# A nanobody on the strands of the Prp protease

The surface covered by this nanobody was made mostly of β-strands, with exposed aromatic and aliphatic side chains lying among charged ones. It belonged to the ribosomal processing cysteine protease Prp from a Clostridiaceae bacterium. All structures here were computed rather than measured, so every effect on binding is a prediction.

Target sequence: MIEVTIYRQKNGFTNAFRMTGHAGQGEYGQDIICAAVSGLAQSIIGSLQEIVGIEPLYTLEEGKIYCEIEEDVLNKSGRIQADALMRTVEIGARQIQASYGSQFLTVFVITSQEGQND

Starting nanobody: DVQLVESGGGLVQAGGSLRVSCAASGRFVSRMQLGWFRQAPGKEREFVAAISPDGVSTYYADSVKGRFTISRDSAKNTVYLQMNSLKPEDTAVYYCAAAHLPPGIMMTSPSQVFYWGQGTQVTVSS

Predicted complex (target, then binder):
Amino acid sequence: MIEVTIYRQKNGFTNAFRMTGHAGQGEYGQDIICAAVSGLAQSIIGSLQEIVGIEPLYTLEEGKIYCEIEEDVLNKSGRIQADALMRTVEIGARQIQASYGSQFLTVFVITSQEGQND
Amino acid sequence: DVQLVESGGGLVQAGGSLRVSCAASGRFVSRMQLGWFRQAPGKEREFVAAISPDGVSTYYADSVKGRFTISRDSAKNTVYLQMNSLKPEDTAVYYCAAAHLPPGIMMTSPSQVFYWGQGTQVTVSS
Repeated sequence: MIEVTIYRQKNGFTNAFRMTGHAGQGEYGQDIICAAVSGLAQSIIGSLQEIVGIEPLYTLEEGKIYCEIEEDVLNKSGRIQADALMRTVEIGARQIQASYGSQFLTVFVITSQEGQND
Repeated sequence: DVQLVESGGGLVQAGGSLRVSCAASGRFVSRMQLGWFRQAPGKEREFVAAISPDGVSTYYADSVKGRFTISRDSAKNTVYLQMNSLKPEDTAVYYCAAAHLPPGIMMTSPSQVFYWGQGTQVTVSS
């Protein structure tokens, strides 16, 4: 099973995501699920770099994907762009889950109790 | 390519003290949470303690709170667990753990862990 965890600050800003595990044993369609998850993560990390112009803290290893951005380094426009990109991870992960089934991919959202406010 | 190497395990009498350490190396280790989990024979691996990358925030399992202290040398990326007032039920293999988590979220579950050490045996005799 792939676990996708979306981290949201108390002020509503989505500042990190994690994607861990594997879709399952090498059955038909399971490589495509892992590829979809990896493609989603890489697209968002690349978009943060090329569209927003920031360098996230990230790991892209088999079964271990993480991306974190700091709200404090963003101007108002960059914050809107970055938040939209980070929220796209949740949307994309839920669409992959809906296409293939929750036994392969589960989405969690965690809101920080002590997140930074603007 | 993160490596975690534990040391300092051994045999100690109940009521005694022991310090275990974990040398962490690899890319982005300075931005990772470090911590300790333990596994007794026939049991699941359970959380013991975690410390934030900057060493300021710590968190403990209820069963060890007040007896164990986690600390971190940020320059060397080495994490320590000082275990005092040891009890026979503290007998376990102690595993160093590392994970990426955002500020304010502490590593408290094995499912959050990205990298594990090999483990070091701690045995508390009565």

The binder began by leaning heavily on CDR3. Its His100, Leu101, Pro102 and Phe114 spread over a patch that included the target's Tyr7, Arg18 and Tyr66, while Arg31 in CDR1 rested against target Leu57. Each candidate carried one change to the incumbent, the best design up to that point, and was compared with it.

## p.Tyr115His

In the binder's CDR3, Tyr115 hydrogen-bonded to target Glu61 and lay against Lys64. With histidine there, the candidate ranked lower and was set aside. It could not be placed on the target with confidence, but a shorter side chain may have struggled to reach the glutamate.

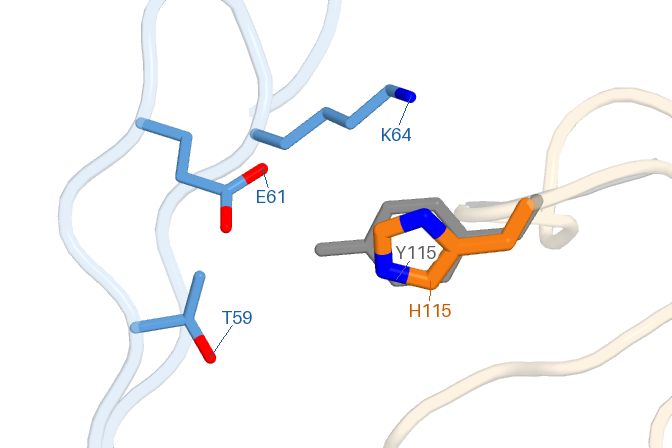
The p.Tyr115His change, with the old side chain in gray, the new one in orange, and target Thr59, Glu61 and Lys64 in blue. The close-ups each come from a single predicted structure, whose polar contacts are dashed; the description keeps to bonds found in a majority of the models.

## p.Ser111Thr

Ser111 of CDR3, which only grazed target Arg18, was replaced by threonine. The ranking was essentially unchanged, and serine stayed. Threonine found no lasting partner on the target. Elsewhere, binder Phe28 met target Leu57 and binder Tyr115 settled against target Glu61, with no evident benefit.

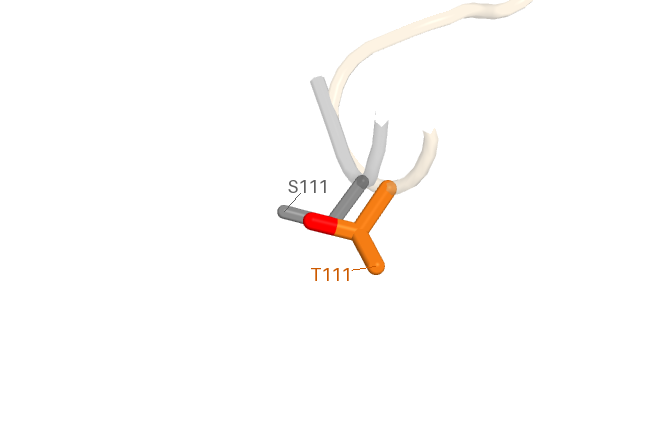
The p.Ser111Thr change, with no target residue near enough to draw.

## p.Pro102Tyr

The CDR3 residue Pro102 sat among the target's Tyr7, Ala16 and Tyr66. Exchanging it for tyrosine was computed to be unfavorable, so the starting design remained the incumbent. No reliable binding geometry emerged. Proline both offers a compact nonpolar ring and restricts the backbone, and either property may have been missed.

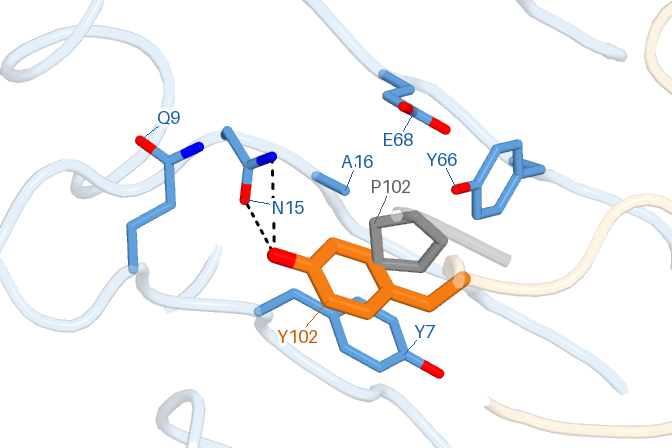
The p.Pro102Tyr change beside target residues including Tyr7, Ala16 and Tyr66.

## p.Ile105Tyr

This candidate put tyrosine in place of CDR3 Ile105, which leaned on target Tyr7. It ranked about level with the incumbent and was not kept. The new ring still met Tyr7 and reached target Ile110 and Ser112, with hydrogen bonds to the backbone of Thr111 and Ser112. Binder Tyr115, however, lost its contact with target Lys64. That loss, or the cost of stripping water from polar groups, may have offset the gains.

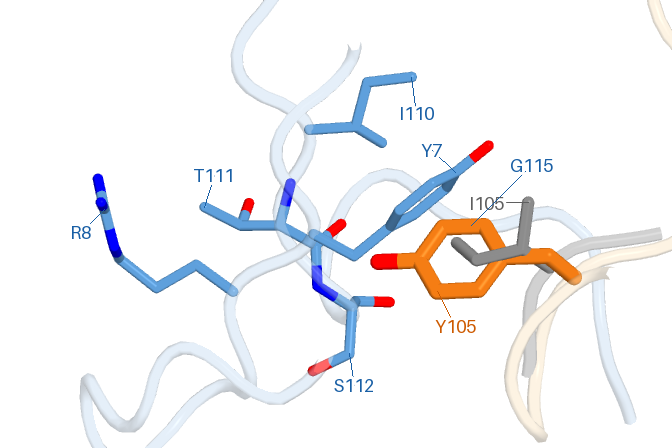
The p.Ile105Tyr change near target Tyr7, Ile110, Thr111 and Ser112.

## p.His100Leu

His100 in CDR3 lay against target Leu57 and Tyr66, hydrogen-bonded to Thr59, and used its backbone to bond with Arg18. The leucine candidate ranked higher and became the incumbent.

Leucine kept the backbone bond and the Tyr66 contact but gave up Thr59 and Leu57, while binder Phe28 now rested on Leu57. A nonpolar side chain probably suited the neighborhood of Tyr66 better than an imidazole, whose hydrogen bond may not have repaid its partial burial.

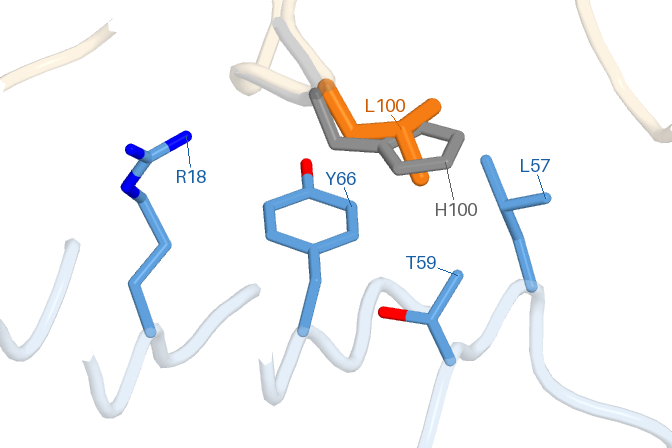
The p.His100Leu change among target Arg18, Leu57, Thr59 and Tyr66.

## p.Pro102Phe

In the new incumbent, binder Pro102 still touched target Tyr7, Ala16 and Tyr66. Phenylalanine at this position ranked far lower and was dropped. The model gave no dependable pose. Since this ring has no hydroxyl, the earlier result with tyrosine was unlikely to reflect that polar group alone.

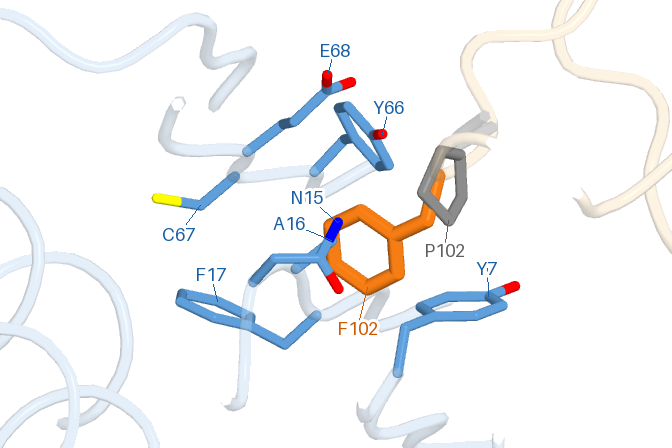
The p.Pro102Phe variant laid onto the earlier design's pose, near target Tyr7, Ala16 and Tyr66.

## p.Phe114Arg

Phe114 of CDR3 covered the target's Arg18, Thr20, Lys64 and Tyr66, and its backbone hydrogen-bonded to Lys64. Substituting arginine was computed to be strongly unfavorable, and phenylalanine stayed. The candidate's placement was uncertain, but the change plausibly removed a broad packing surface while bringing a positive charge close to Arg18 and Lys64.

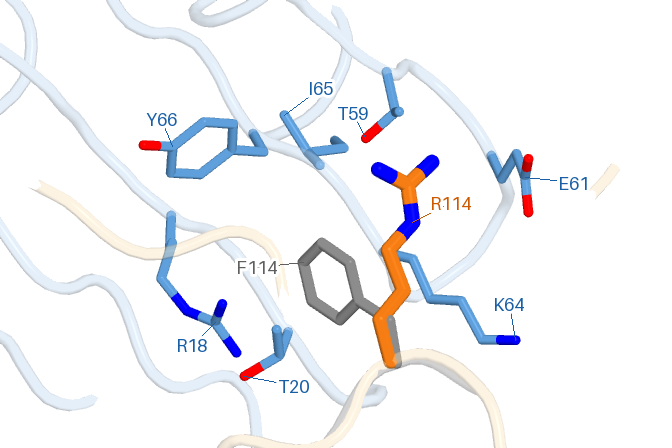
The p.Phe114Arg variant superposed on the earlier pose, with target Arg18, Thr20, Lys64 and Tyr66.

## p.Leu101Asp

The binder's Leu101, lying along target Arg18, was changed to aspartate. This candidate ranked far below the incumbent and went no further. Its contacts could not be assigned reliably. An acid beside arginine can look attractive, but leucine may have supplied nonpolar packing that a short carboxylate could not replace.

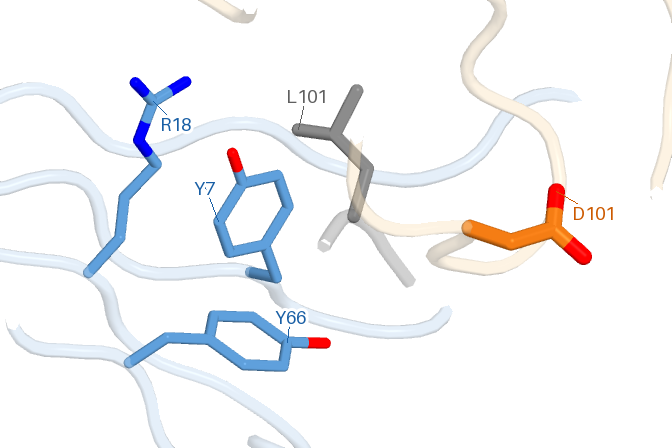
The p.Leu101Asp change with target Tyr7, Arg18 and Tyr66.

## p.Ala99Asp

Aspartate next replaced Ala99, a CDR3 residue that just brushed target Arg18. The change was computed to be favorable and joined Leu100 in the incumbent.

Asp99 formed a salt bridge with Arg18, and binder Gln112 gained hydrogen bonds to target Glu3 and Thr20. Unlike position 101, this site had little packing to lose, which probably let the charge pair come at small cost.

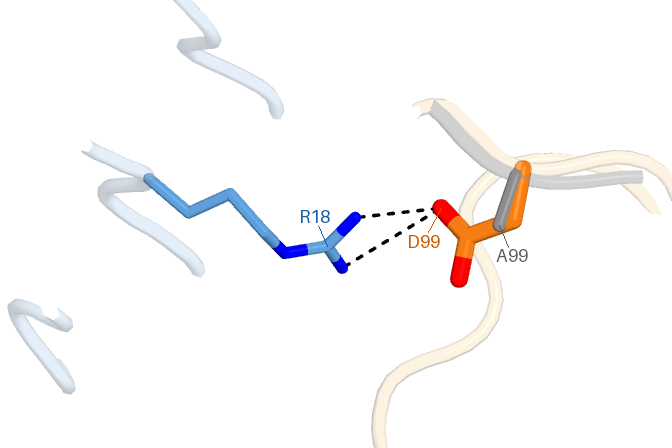
The p.Ala99Asp change next to target Arg18.

## p.Asp99Glu

Binder Asp99, now paired with target Arg18, was lengthened to glutamate. The candidate ranked lower, leaving aspartate in place. Glutamate made the salt bridge too, so the contacts did not explain the difference. Its extra methylene may have meant poorer geometry or more flexibility to restrain.

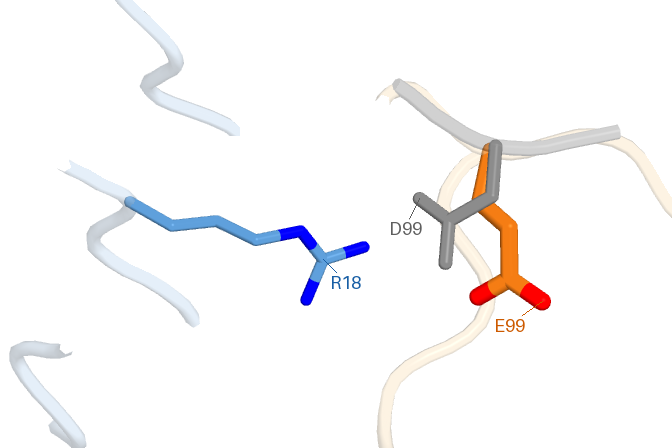
The p.Asp99Glu change next to target Arg18.

## p.Pro102Ile

Isoleucine took the place of binder Pro102 at the patch formed by target Tyr7, Ala16 and Tyr66. It was computed to be highly unfavorable and was discarded. No trustworthy pose was found, though the result suggested that hydrophobic character alone could not stand in for proline.

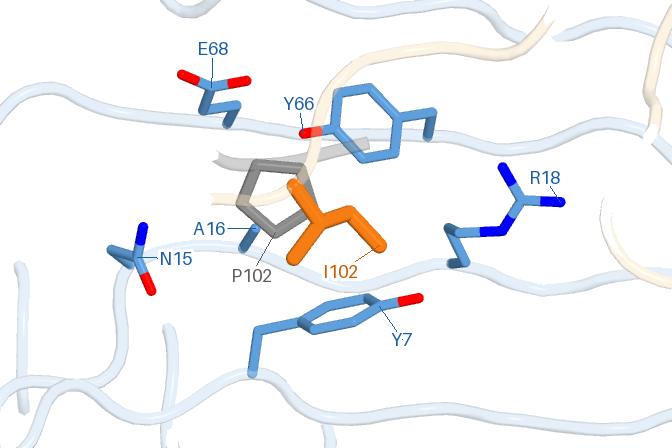
The p.Pro102Ile variant overlaid on the earlier pose, beside target Tyr7, Ala16 and Tyr66.

## p.Phe28Asn

Over in CDR1, Phe28 rested on target Leu57 and was exchanged for asparagine. The candidate ranked higher and took over as incumbent, carrying Asp99 and Leu100 with it.

Asn28 preserved the Leu57 contact and added a hydrogen bond to the backbone of target Tyr58. Binder Leu100 and Phe114 also came to lie against target Thr59. A small amide able to pair with an exposed strand backbone seemed to fit here better than a large ring, though the closer CDR3 packing may have contributed.

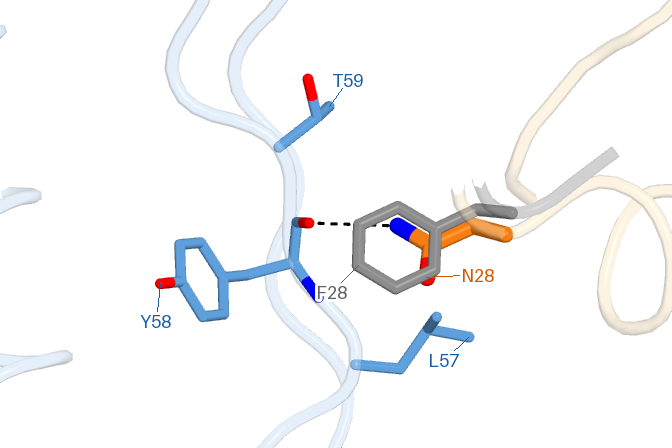
The p.Phe28Asn change alongside target Leu57, Tyr58 and Thr59.

## p.Pro102Leu

Binder Pro102, with its contacts to target Tyr7, Ala16 and Tyr66 intact, was changed to leucine. The candidate ranked much lower, and the incumbent stood. Again the pose was unresolved. Leucine branches farther from the backbone than isoleucine, so β-branching was probably not the underlying problem.

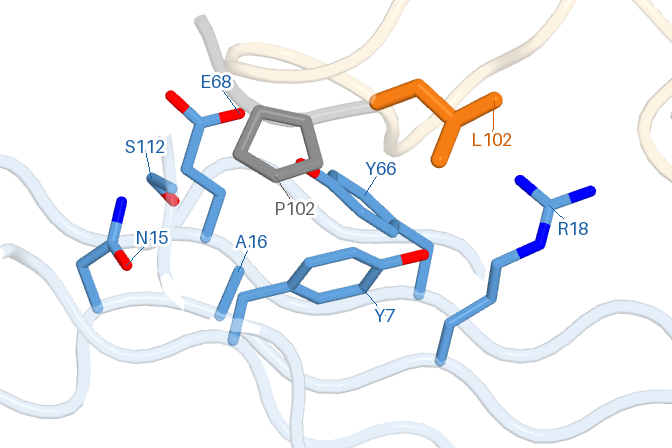
The p.Pro102Leu variant set onto the earlier pose, with target Tyr7, Ala16 and Tyr66.

## p.Pro102Thr

Threonine, close to proline in size, was tried where binder Pro102 met target Tyr7, Ala16 and Tyr66. The computed effect was strongly unfavorable, and proline was retained. There was no secure pose to inspect, but excess bulk now looked inadequate as a general explanation.

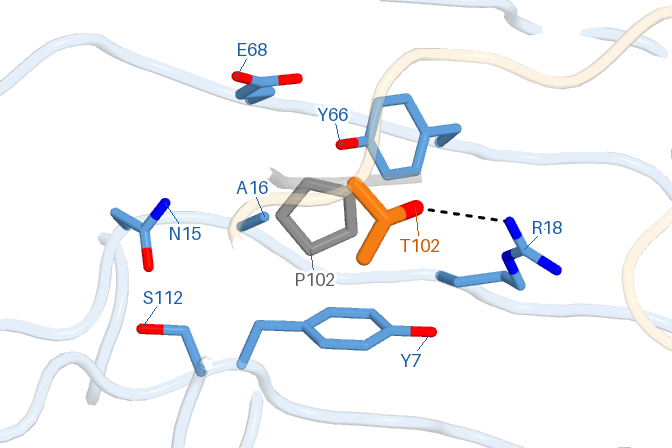
The p.Pro102Thr change amid target residues including Tyr7, Ala16 and Tyr66.

## p.Pro102Ser

Serine offered a smaller replacement for the binder's Pro102 against target Tyr7, Ala16 and Tyr66. This candidate ranked far lower and was not adopted.

Ser102 touched Tyr7 and made a backbone hydrogen bond to Tyr66, but no longer packed against Ala16 or Tyr66. Binder Phe114 also lost target Thr59. Taken with the other substitutions, this pointed to proline's particular shape and its hold on the loop conformation as the likely requirements.

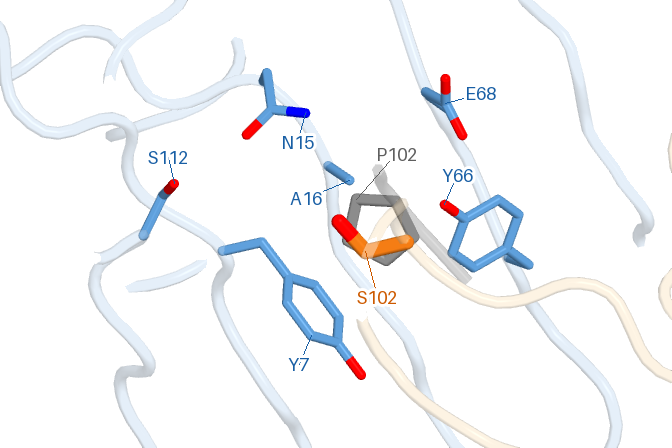
The p.Pro102Ser change near target Tyr7, Ala16 and Tyr66.

## p.Phe114Leu

By now binder Phe114 spanned target Arg18, Thr20, Thr59, Lys64 and Tyr66. Trimming it to leucine was computed to be unfavorable, so the ring stayed.

Leu114 held only Lys64, through packing and the backbone hydrogen bond. Binder Tyr115 gained a contact with that lysine, but binder Leu100, Leu101 and Pro102 lost their packing with target Thr59, Arg18 and Ala16, respectively. The aromatic ring appeared to help seat the rest of CDR3.

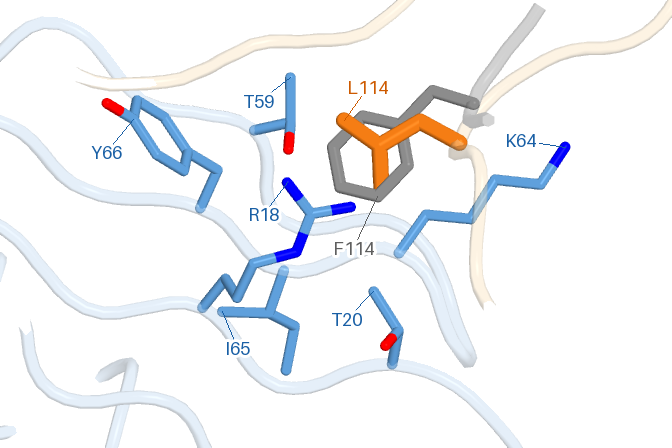
The p.Phe114Leu change with target Arg18, Thr20, Thr59, Lys64 and Tyr66.

## The final design: p.Phe28Asn, p.Ala99Asp and p.His100Leu

The best design combined these three changes. It ranked far higher than the starting nanobody, and its interface was predicted with confidence.

Final nanobody: DVQLVESGGGLVQAGGSLRVSCAASGRNVSRMQLGWFRQAPGKEREFVAAISPDGVSTYYADSVKGRFTISRDSAKNTVYLQMNSLKPEDTAVYYCAADLLPPGIMMTSPSQVFYWGQGTQVTVSS

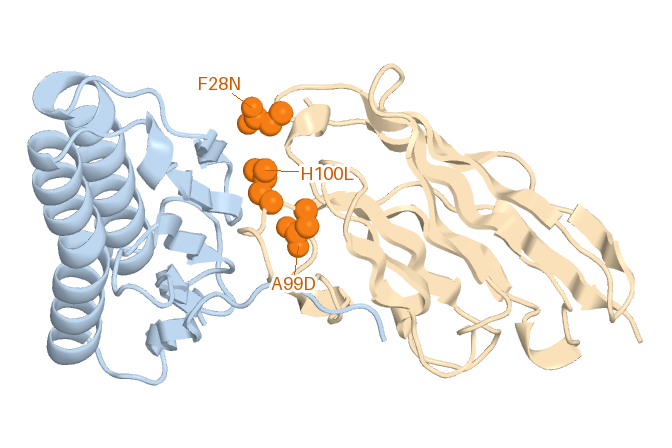
The whole final complex, with the target in pale blue, the binder in pale orange, and side chains that differ from the start as orange spheres.

## What this target wants from a binder

The predictions favored a largely nonpolar stretch of CDR3 laid across the target's Tyr7, Arg18 and Tyr66. In the binder, that meant proline at 102, phenylalanine at 114, and leucines at 100 and 101. Backbone hydrogen bonds tied binder Leu100 and Gln112 to target Arg18, and binder Phe114 to target Lys64.

Around this core, the models preferred short polar side chains with a definite partner: binder Asp99 for target Arg18, and binder Asn28 for the backbone of target Tyr58. Tyrosine was favored over histidine at binder position 115, facing target Glu61. Binder Arg31 formed a salt bridge with target Glu70 in the final model, though its contribution was never tested.

The predictions argued against replacing the binder's Pro102, giving up the ring at 114, putting an acid at 101, or lengthening the acid at 99. A larger side chain at 105 or 111 brought no computed advantage, even where it reached more of the target.